# Swaps in a minibinder against a clostridial rhodanese domain protein

The target is a rhodanese domain-containing protein from Clostridia.

Target sequence: MSKIKSINNEQAQKLIKDNKELLILDVRRPNEVKESKITNSINIPLDELEWELEEIEEYKEKAILVYCKVGMRSSVACSILEEEGFSNLYNLRGGILDYTGELE

Starting binder sequence: NKEKLIIVLKERRIVRRMFVFIAIELDDRLGEVKERKKGGNKEDEIEEEELEIEFRILMREPERFRFIFKRLEELVQ

Modelled complex:
Amino acid sequence: MSKIKSINNEQAQKLIKDNKELLILDVRRPNEVKESKITNSINIPLDELEWELEEIEEYKEKAILVYCKVGMRSSVACSILEEEGFSNLYNLRGGILDYTGELE
Amino acid sequence: NKEKLIIVLKERRIVRRMFVFIAIELDDRLGEVKERKKGGNKEDEIEEEELEIEFRILMREPERFRFIFKRLEELVQ
């Protein structure tokens, strides 16, 4: 059974506020991130994710909020991470396009 | 059966790459549709629904493949 938690905007903003060790993982392309991103996010494009797992290995048992533009790339990203042993995954429903929290 | 496990792992990686490619395409297209969707454009509403259906189908395939690969790995043990 999948343990990935699909959360809305309000839940995501609360998660960010309440969890200082949260990894916010943006799986979009670098050119998309240059235009706008969720504050304090780290970018690993989806097509590079399975080769870059060592960069986030320390978060295997910590909370990770994964997002993309509208939520489809991040859904697959969460599936990959779950297969690789990451245990506390959140997918941002609607992606950054619908996000109303702090952007940079 | 070490050789069987290696074959299963290689096929898993190929399937994963396919899903990554398709998810990127669908996310791009849905993002464009949502950005254009103003003033009751019926063609955009239809395209949005079609893309969501395609994505739902895509996500069912990973669970199916995940189950199959787990069964194969158990048999190789």

All structures and binding effects here are computed and would need confirming by experiment.

## Step 1: L26V+E35Q+F55L

Binder Leu26 grazes target Met72, Glu35 forms a salt bridge with target Lys69 and touches Leu97, and Phe55 rests against target Met72 and Ser75. Does the binder attach better after these swaps?

Prediction: No, it attaches less well, so the starting sequence remains the working design. Val26 meets Met72, and Gln35 keeps Leu97 and hydrogen-bonds to Lys69, but Leu55 makes no lasting contact. Losing either the charge pair or the aromatic packing could be responsible.

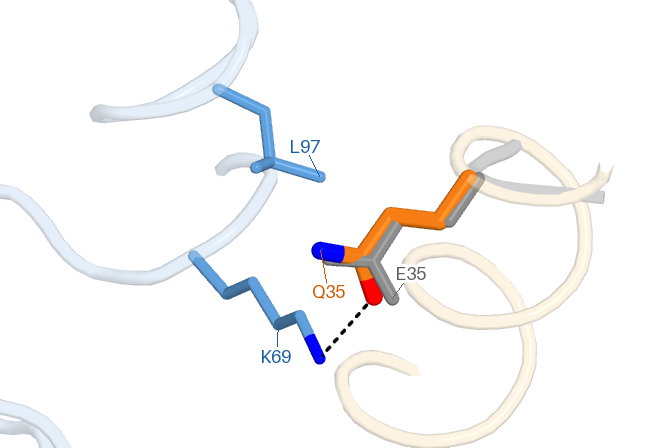
E35Q beside target Lys69 and Leu97, with the old side chain gray, the new one orange and target residues blue. The close-ups each come from a single predicted structure, whose polar contacts are dashed; the text follows the consensus of the predictions, so the two can differ.

## Step 2: R17Y+D27I+L30F

Binder Arg17 brushes target Glu50 and Trp51. Binder Asp27 hydrogen-bonds to the target backbone from Val70 to Arg73 and pairs with Arg73's charge, while Leu30 lies against target Val70 and Met72. How do these swaps alter the interaction?

Prediction: It is greatly diminished, and no reliable bound arrangement emerges. Isoleucine cannot supply Asp27's polar bonds, a plausible cause, though the other swaps may contribute.

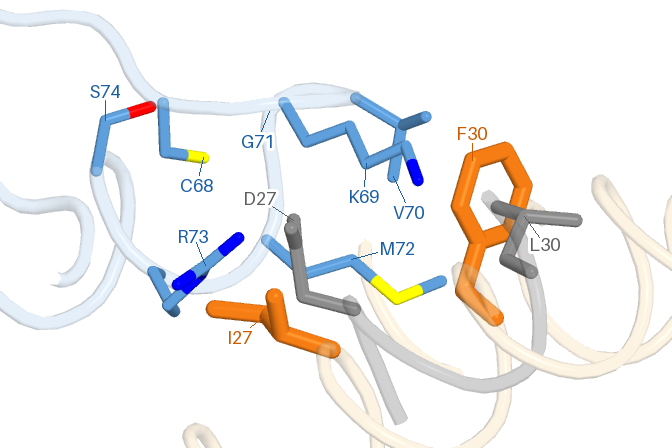
D27I and L30F, overlaid on the earlier design's pose, beside target Cys68 through Ser74.

## Step 3: A23E

Binder Ala23 sits against target Val76. Would glutamate here bind any differently?

Prediction: Yes, far more weakly. The binder can no longer be placed with confidence, probably because a long, charged side chain fits poorly in a tight, nonpolar spot.

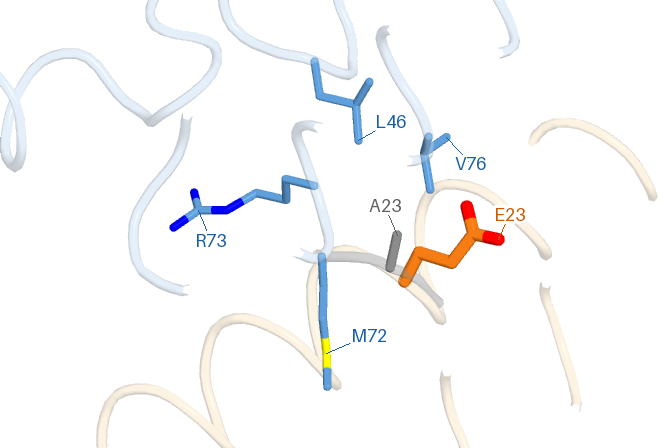
A23E with target Leu46, Met72, Arg73 and Val76.

## Step 4: R12A+L30I+R66A

Binder Arg12 pairs with target Glu83, Leu30 touches target Val70 and Met72, and Arg66 has no stable partner. Do these swaps improve attachment?

Prediction: No, the binder attaches less well. Ala12 loses the salt bridge, while Ile30 keeps leucine's partners. Lost positive charge near an acidic surface or altered branching at position 30 might explain the decline.

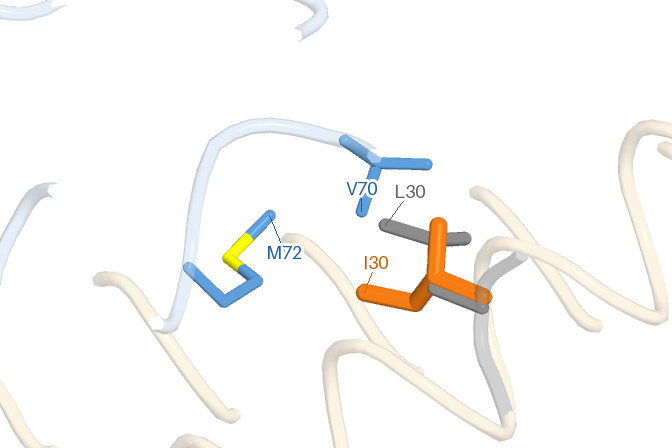
L30I with target Val70 and Met72.

## Step 5: L9E+R12K+V20I

Binder Leu9 has no lasting target contact, Arg12 pairs with target Glu83, and Val20 touches target Leu46 and Asp47. What do these swaps do to the interaction?

Prediction: They leave it about the same and are not kept. Ile20 additionally reaches target Ile80, while Glu9 and Lys12 hold no partner. The lost salt bridge may be dispensable, or offset by another swap.

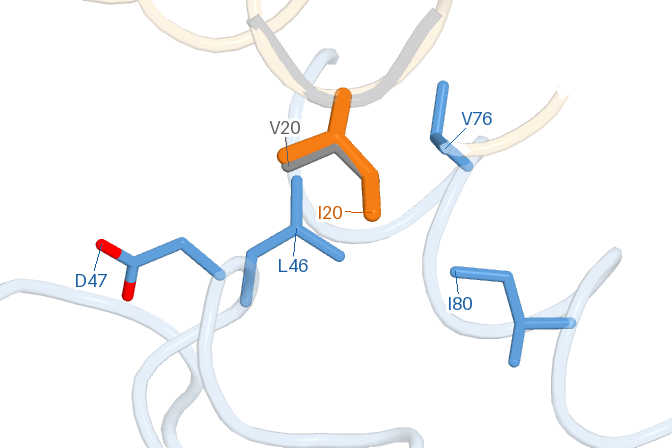
V20I with target Leu46, Asp47, Val76 and Ile80.

## Step 6: F55R

Binder Phe55 lies against target Met72 and Ser75. Would arginine change the binding?

Prediction: Yes, it weakens. Arg55 retains only Met72, binder Leu30 loses that same residue, and binder Lys34 loses its salt bridge to target Asp98. An aromatic ring probably suits this patch better than a flexible, charged chain.

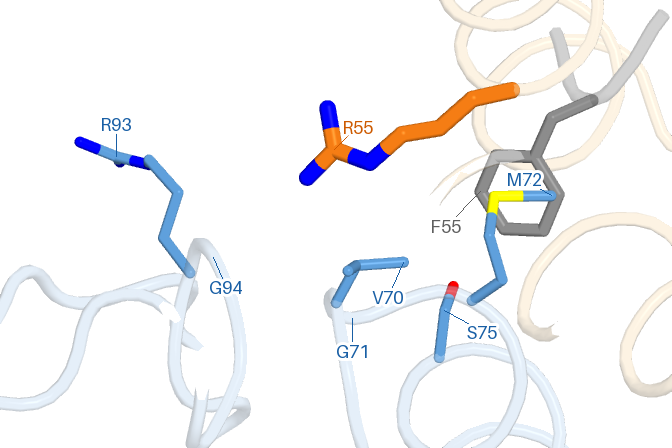
F55R with nearby target residues, including Met72 and Ser75.

## Step 7: V20A

Binder Val20 touches target Leu46 and Asp47. Does the binder attach better with alanine here?

Prediction: Yes, it attaches better, and this becomes the working design. Ala20 touches only Leu46, but binder Arg13 now nestles against target Glu50 and binder Arg66 pairs with target Glu82. The smaller side chain may let the helices settle into a position that favors these contacts.

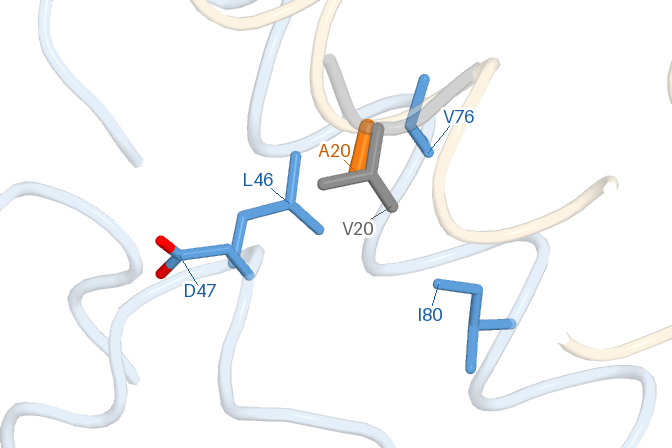
V20A with target Leu46, Asp47, Val76 and Ile80.

## Step 8: R66A

Binder Arg66 now pairs with target Glu82 and leans on Glu83. How does alanine alter the interaction?

Prediction: It is diminished. Ala66 holds neither partner, and binder Arg13 loses its grip on target Glu50. Charge pairing at one or both sites seems useful in this design.

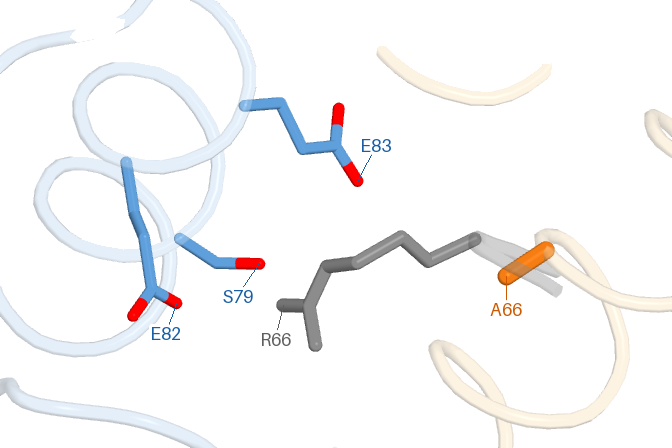
R66A with target Ser79, Glu82 and Glu83.

## Step 9: F19V+I53M+P62A

Binder Phe19 skims target Val76, Pro62 skims target Ser79, and Ile53 has no stable target contact. Would this variant bind differently from the working design?

Prediction: Yes, more strongly, and all three swaps are carried forward. Val19 fits against Val76, while Met53 and Ala62 make no lasting contact. Closer nonpolar packing or a more regular helix without proline could help, but no swap is tested alone.

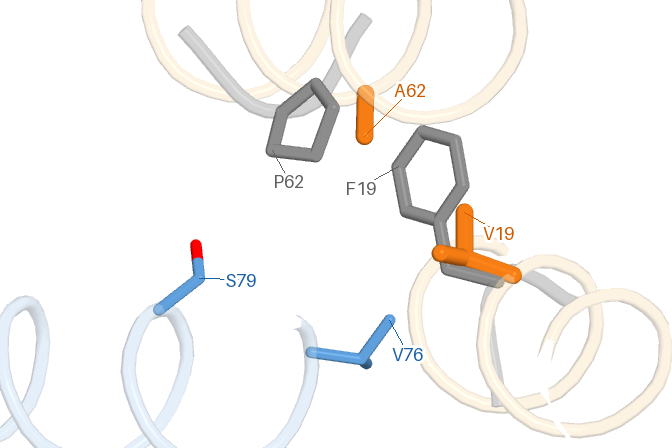
F19V and P62A with target Val76 and Ser79.

## Step 10: I24V+E35Q+E52R

Binder Ile24 rests on target Arg73, Glu35 pairs with target Lys69 and touches Leu97, and Glu52 grazes target Met72. Is attachment better after these swaps?

Prediction: No, it is about as before, so the working design stands. Val24 keeps Arg73, Arg52 still grazes Met72, and Gln35 keeps only Leu97. The Lys69 salt bridge therefore appears nonessential here.

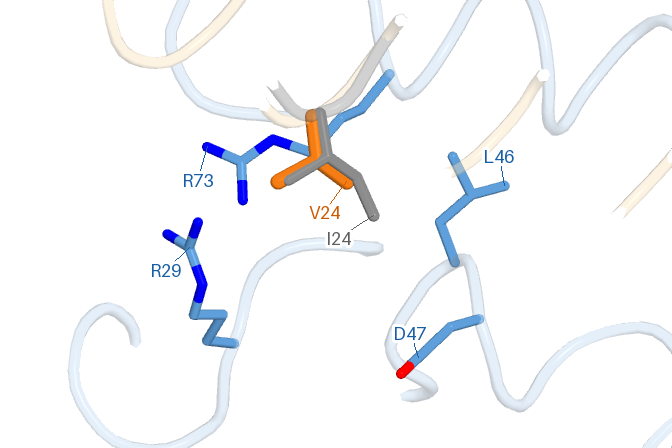
I24V with target Arg29, Leu46, Asp47 and Arg73.

## Step 11: R64I+R66A+E74K

Binder Arg66 now forms salt bridges with target Glu82 and Glu83, while binder Arg64 and Glu74 lack stable target partners. How do these swaps affect the interaction?

Prediction: They leave it essentially unaltered and are set aside. Ala66 merely brushes Glu83. The contacts do not explain the difference from step 8; the value of Arg66 may depend on the surrounding sequence.

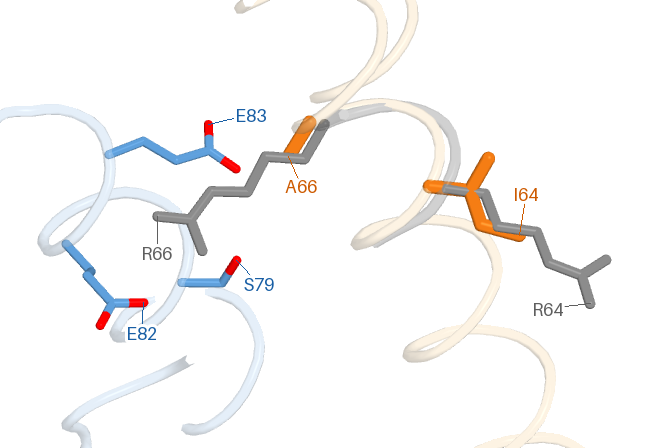
R66A and R64I with target Ser79, Glu82 and Glu83.

## Step 12: L30Q+K34H+F55L

Binder Leu30 covers target Val70 and Met72, Lys34 touches target Leu97 and pairs with Asp98, and Phe55 meets target Met72 and Ser75. Would binding differ after these swaps?

Prediction: Yes, it is far weaker. Gln30 loses Val70, His34 trades the salt bridge for a hydrogen bond, and Leu55 only skims target Met72 and Val76. Binder Asp27 and Asp28 also each lose a bond to target Arg73. Poorer packing and lost charge pairing probably add up.

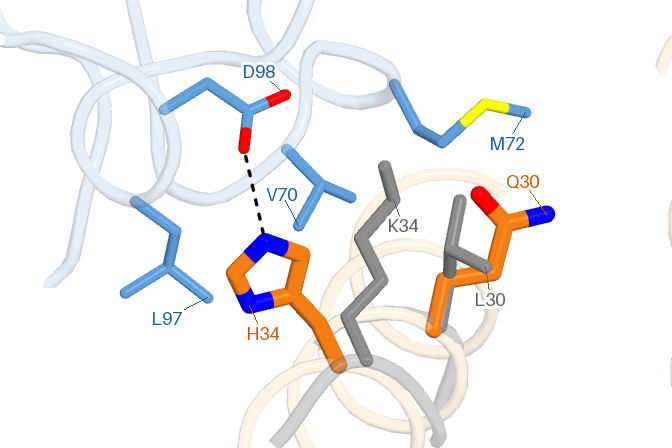
K34H and L30Q with target Val70, Met72, Leu97 and Asp98.

## Step 13: K34L

Binder Lys34 lies along target Leu97 and pairs with Asp98. Does the binder attach better with leucine?

Prediction: No, it attaches much less well. Leu34 keeps Leu97 but cannot pair with Asp98, suggesting that the positive charge matters. Contacts also shift elsewhere, with binder Asp27 exchanging a backbone hydrogen bond to target Arg73 for one to Lys69.

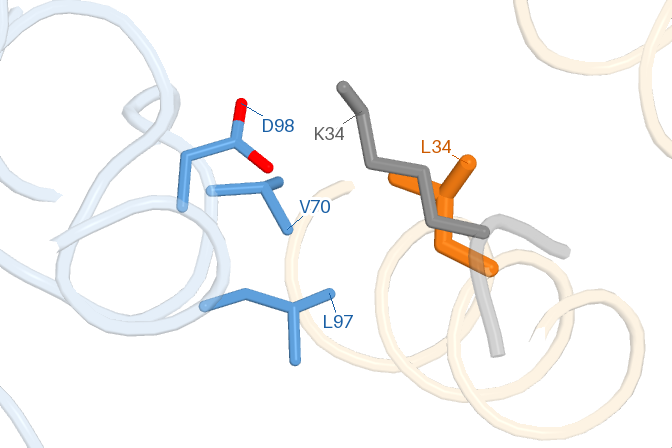
K34L with target Val70, Leu97 and Asp98.

## Step 14: E52R

Binder Glu52 only grazes target Met72. How does reversing its charge alter the interaction?

Prediction: The interaction is about the same, and the swap is not kept. Arg52 makes the same glancing contact, so this position probably contributes little.

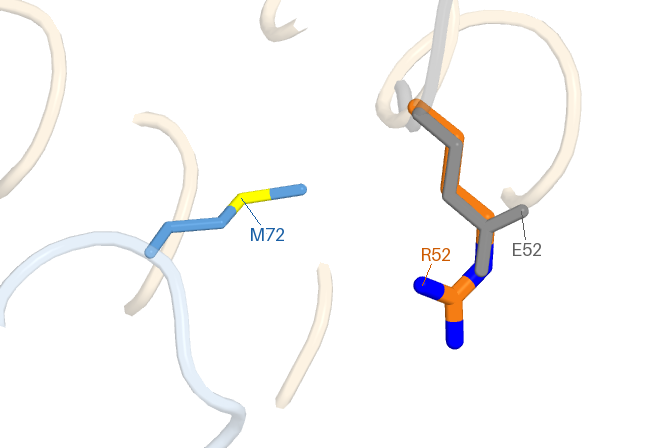
E52R with target Met72.

## Step 15: E11P

Binder Glu11, in the first helix, has no lasting target contact. Would proline here bind any differently?

Prediction: No, essentially no differently, and the working design stays. Pro11 also lacks a partner, and binder Arg12 loses a salt bridge to target Glu84. Proline often disrupts helices, but may be tolerated this far from the center of the interface.

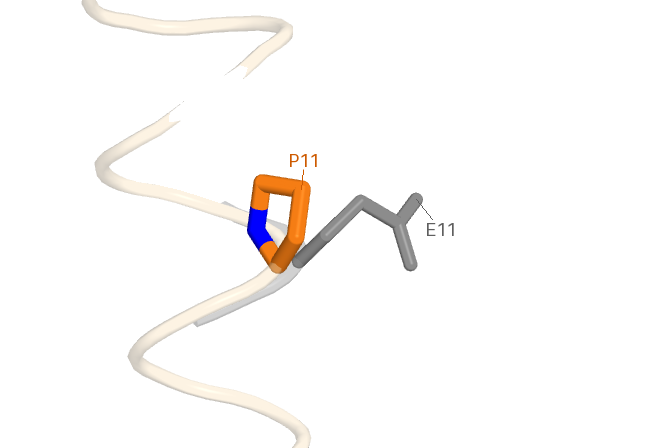
E11P, with no target residue near enough to draw.

## Step 16: E74K

Binder Glu74, late in the second helix, has no stable target partner. Does lysine improve attachment?

Prediction: No, it is about as before, and the swap is dropped. Lys74 finds no partner either, which likely explains why its charge makes little difference.

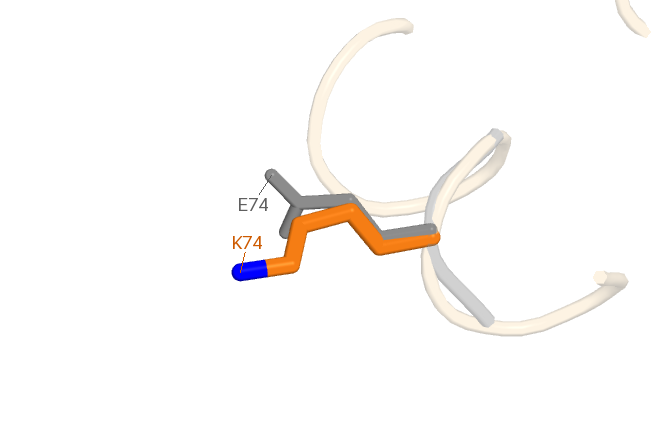
E74K, with no target residue near enough to draw.

## What this target wants from a binder

The best design carries F19V+V20A+I53M+P62A and is predicted to bind far better than the start, with a confidently modelled interface.

Final binder sequence: NKEKLIIVLKERRIVRRMVAFIAIELDDRLGEVKERKKGGNKEDEIEEEELEMEFRILMREAERFRFIFKRLEELVQ

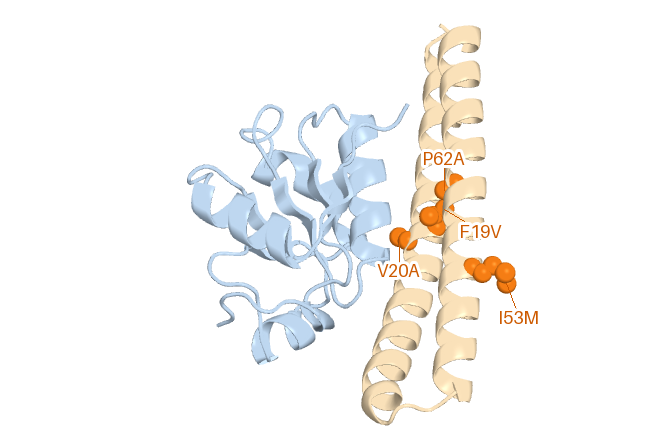
The final complex, with the target pale blue, the binder pale orange and side chains that differ from the start as orange spheres.

The predictions favor small binder side chains at positions 20 and 23, with alanines facing target Leu46 and Val76. They also favor an aromatic Phe55 against target Met72 and a positive Lys34 beside target Asp98. Binder Asp27, which hydrogen-bonds to the target backbone from Val70 to Arg73, appears central, flanked by nonpolar Val19 and Leu30, although these three positions change only in combined swaps.

Binder arginines at 13, 16 and 66 complement the acidic target surface of Glu50 and Glu82 to Glu84, though the first two are never swapped and the benefit of Arg66 varies with context. Charge reversals at binder positions 52 and 74 have little predicted effect. The changes the predictions most clearly discourage are a long, charged residue at 23, removal of the positive charge at 34 and loss of the ring at 55.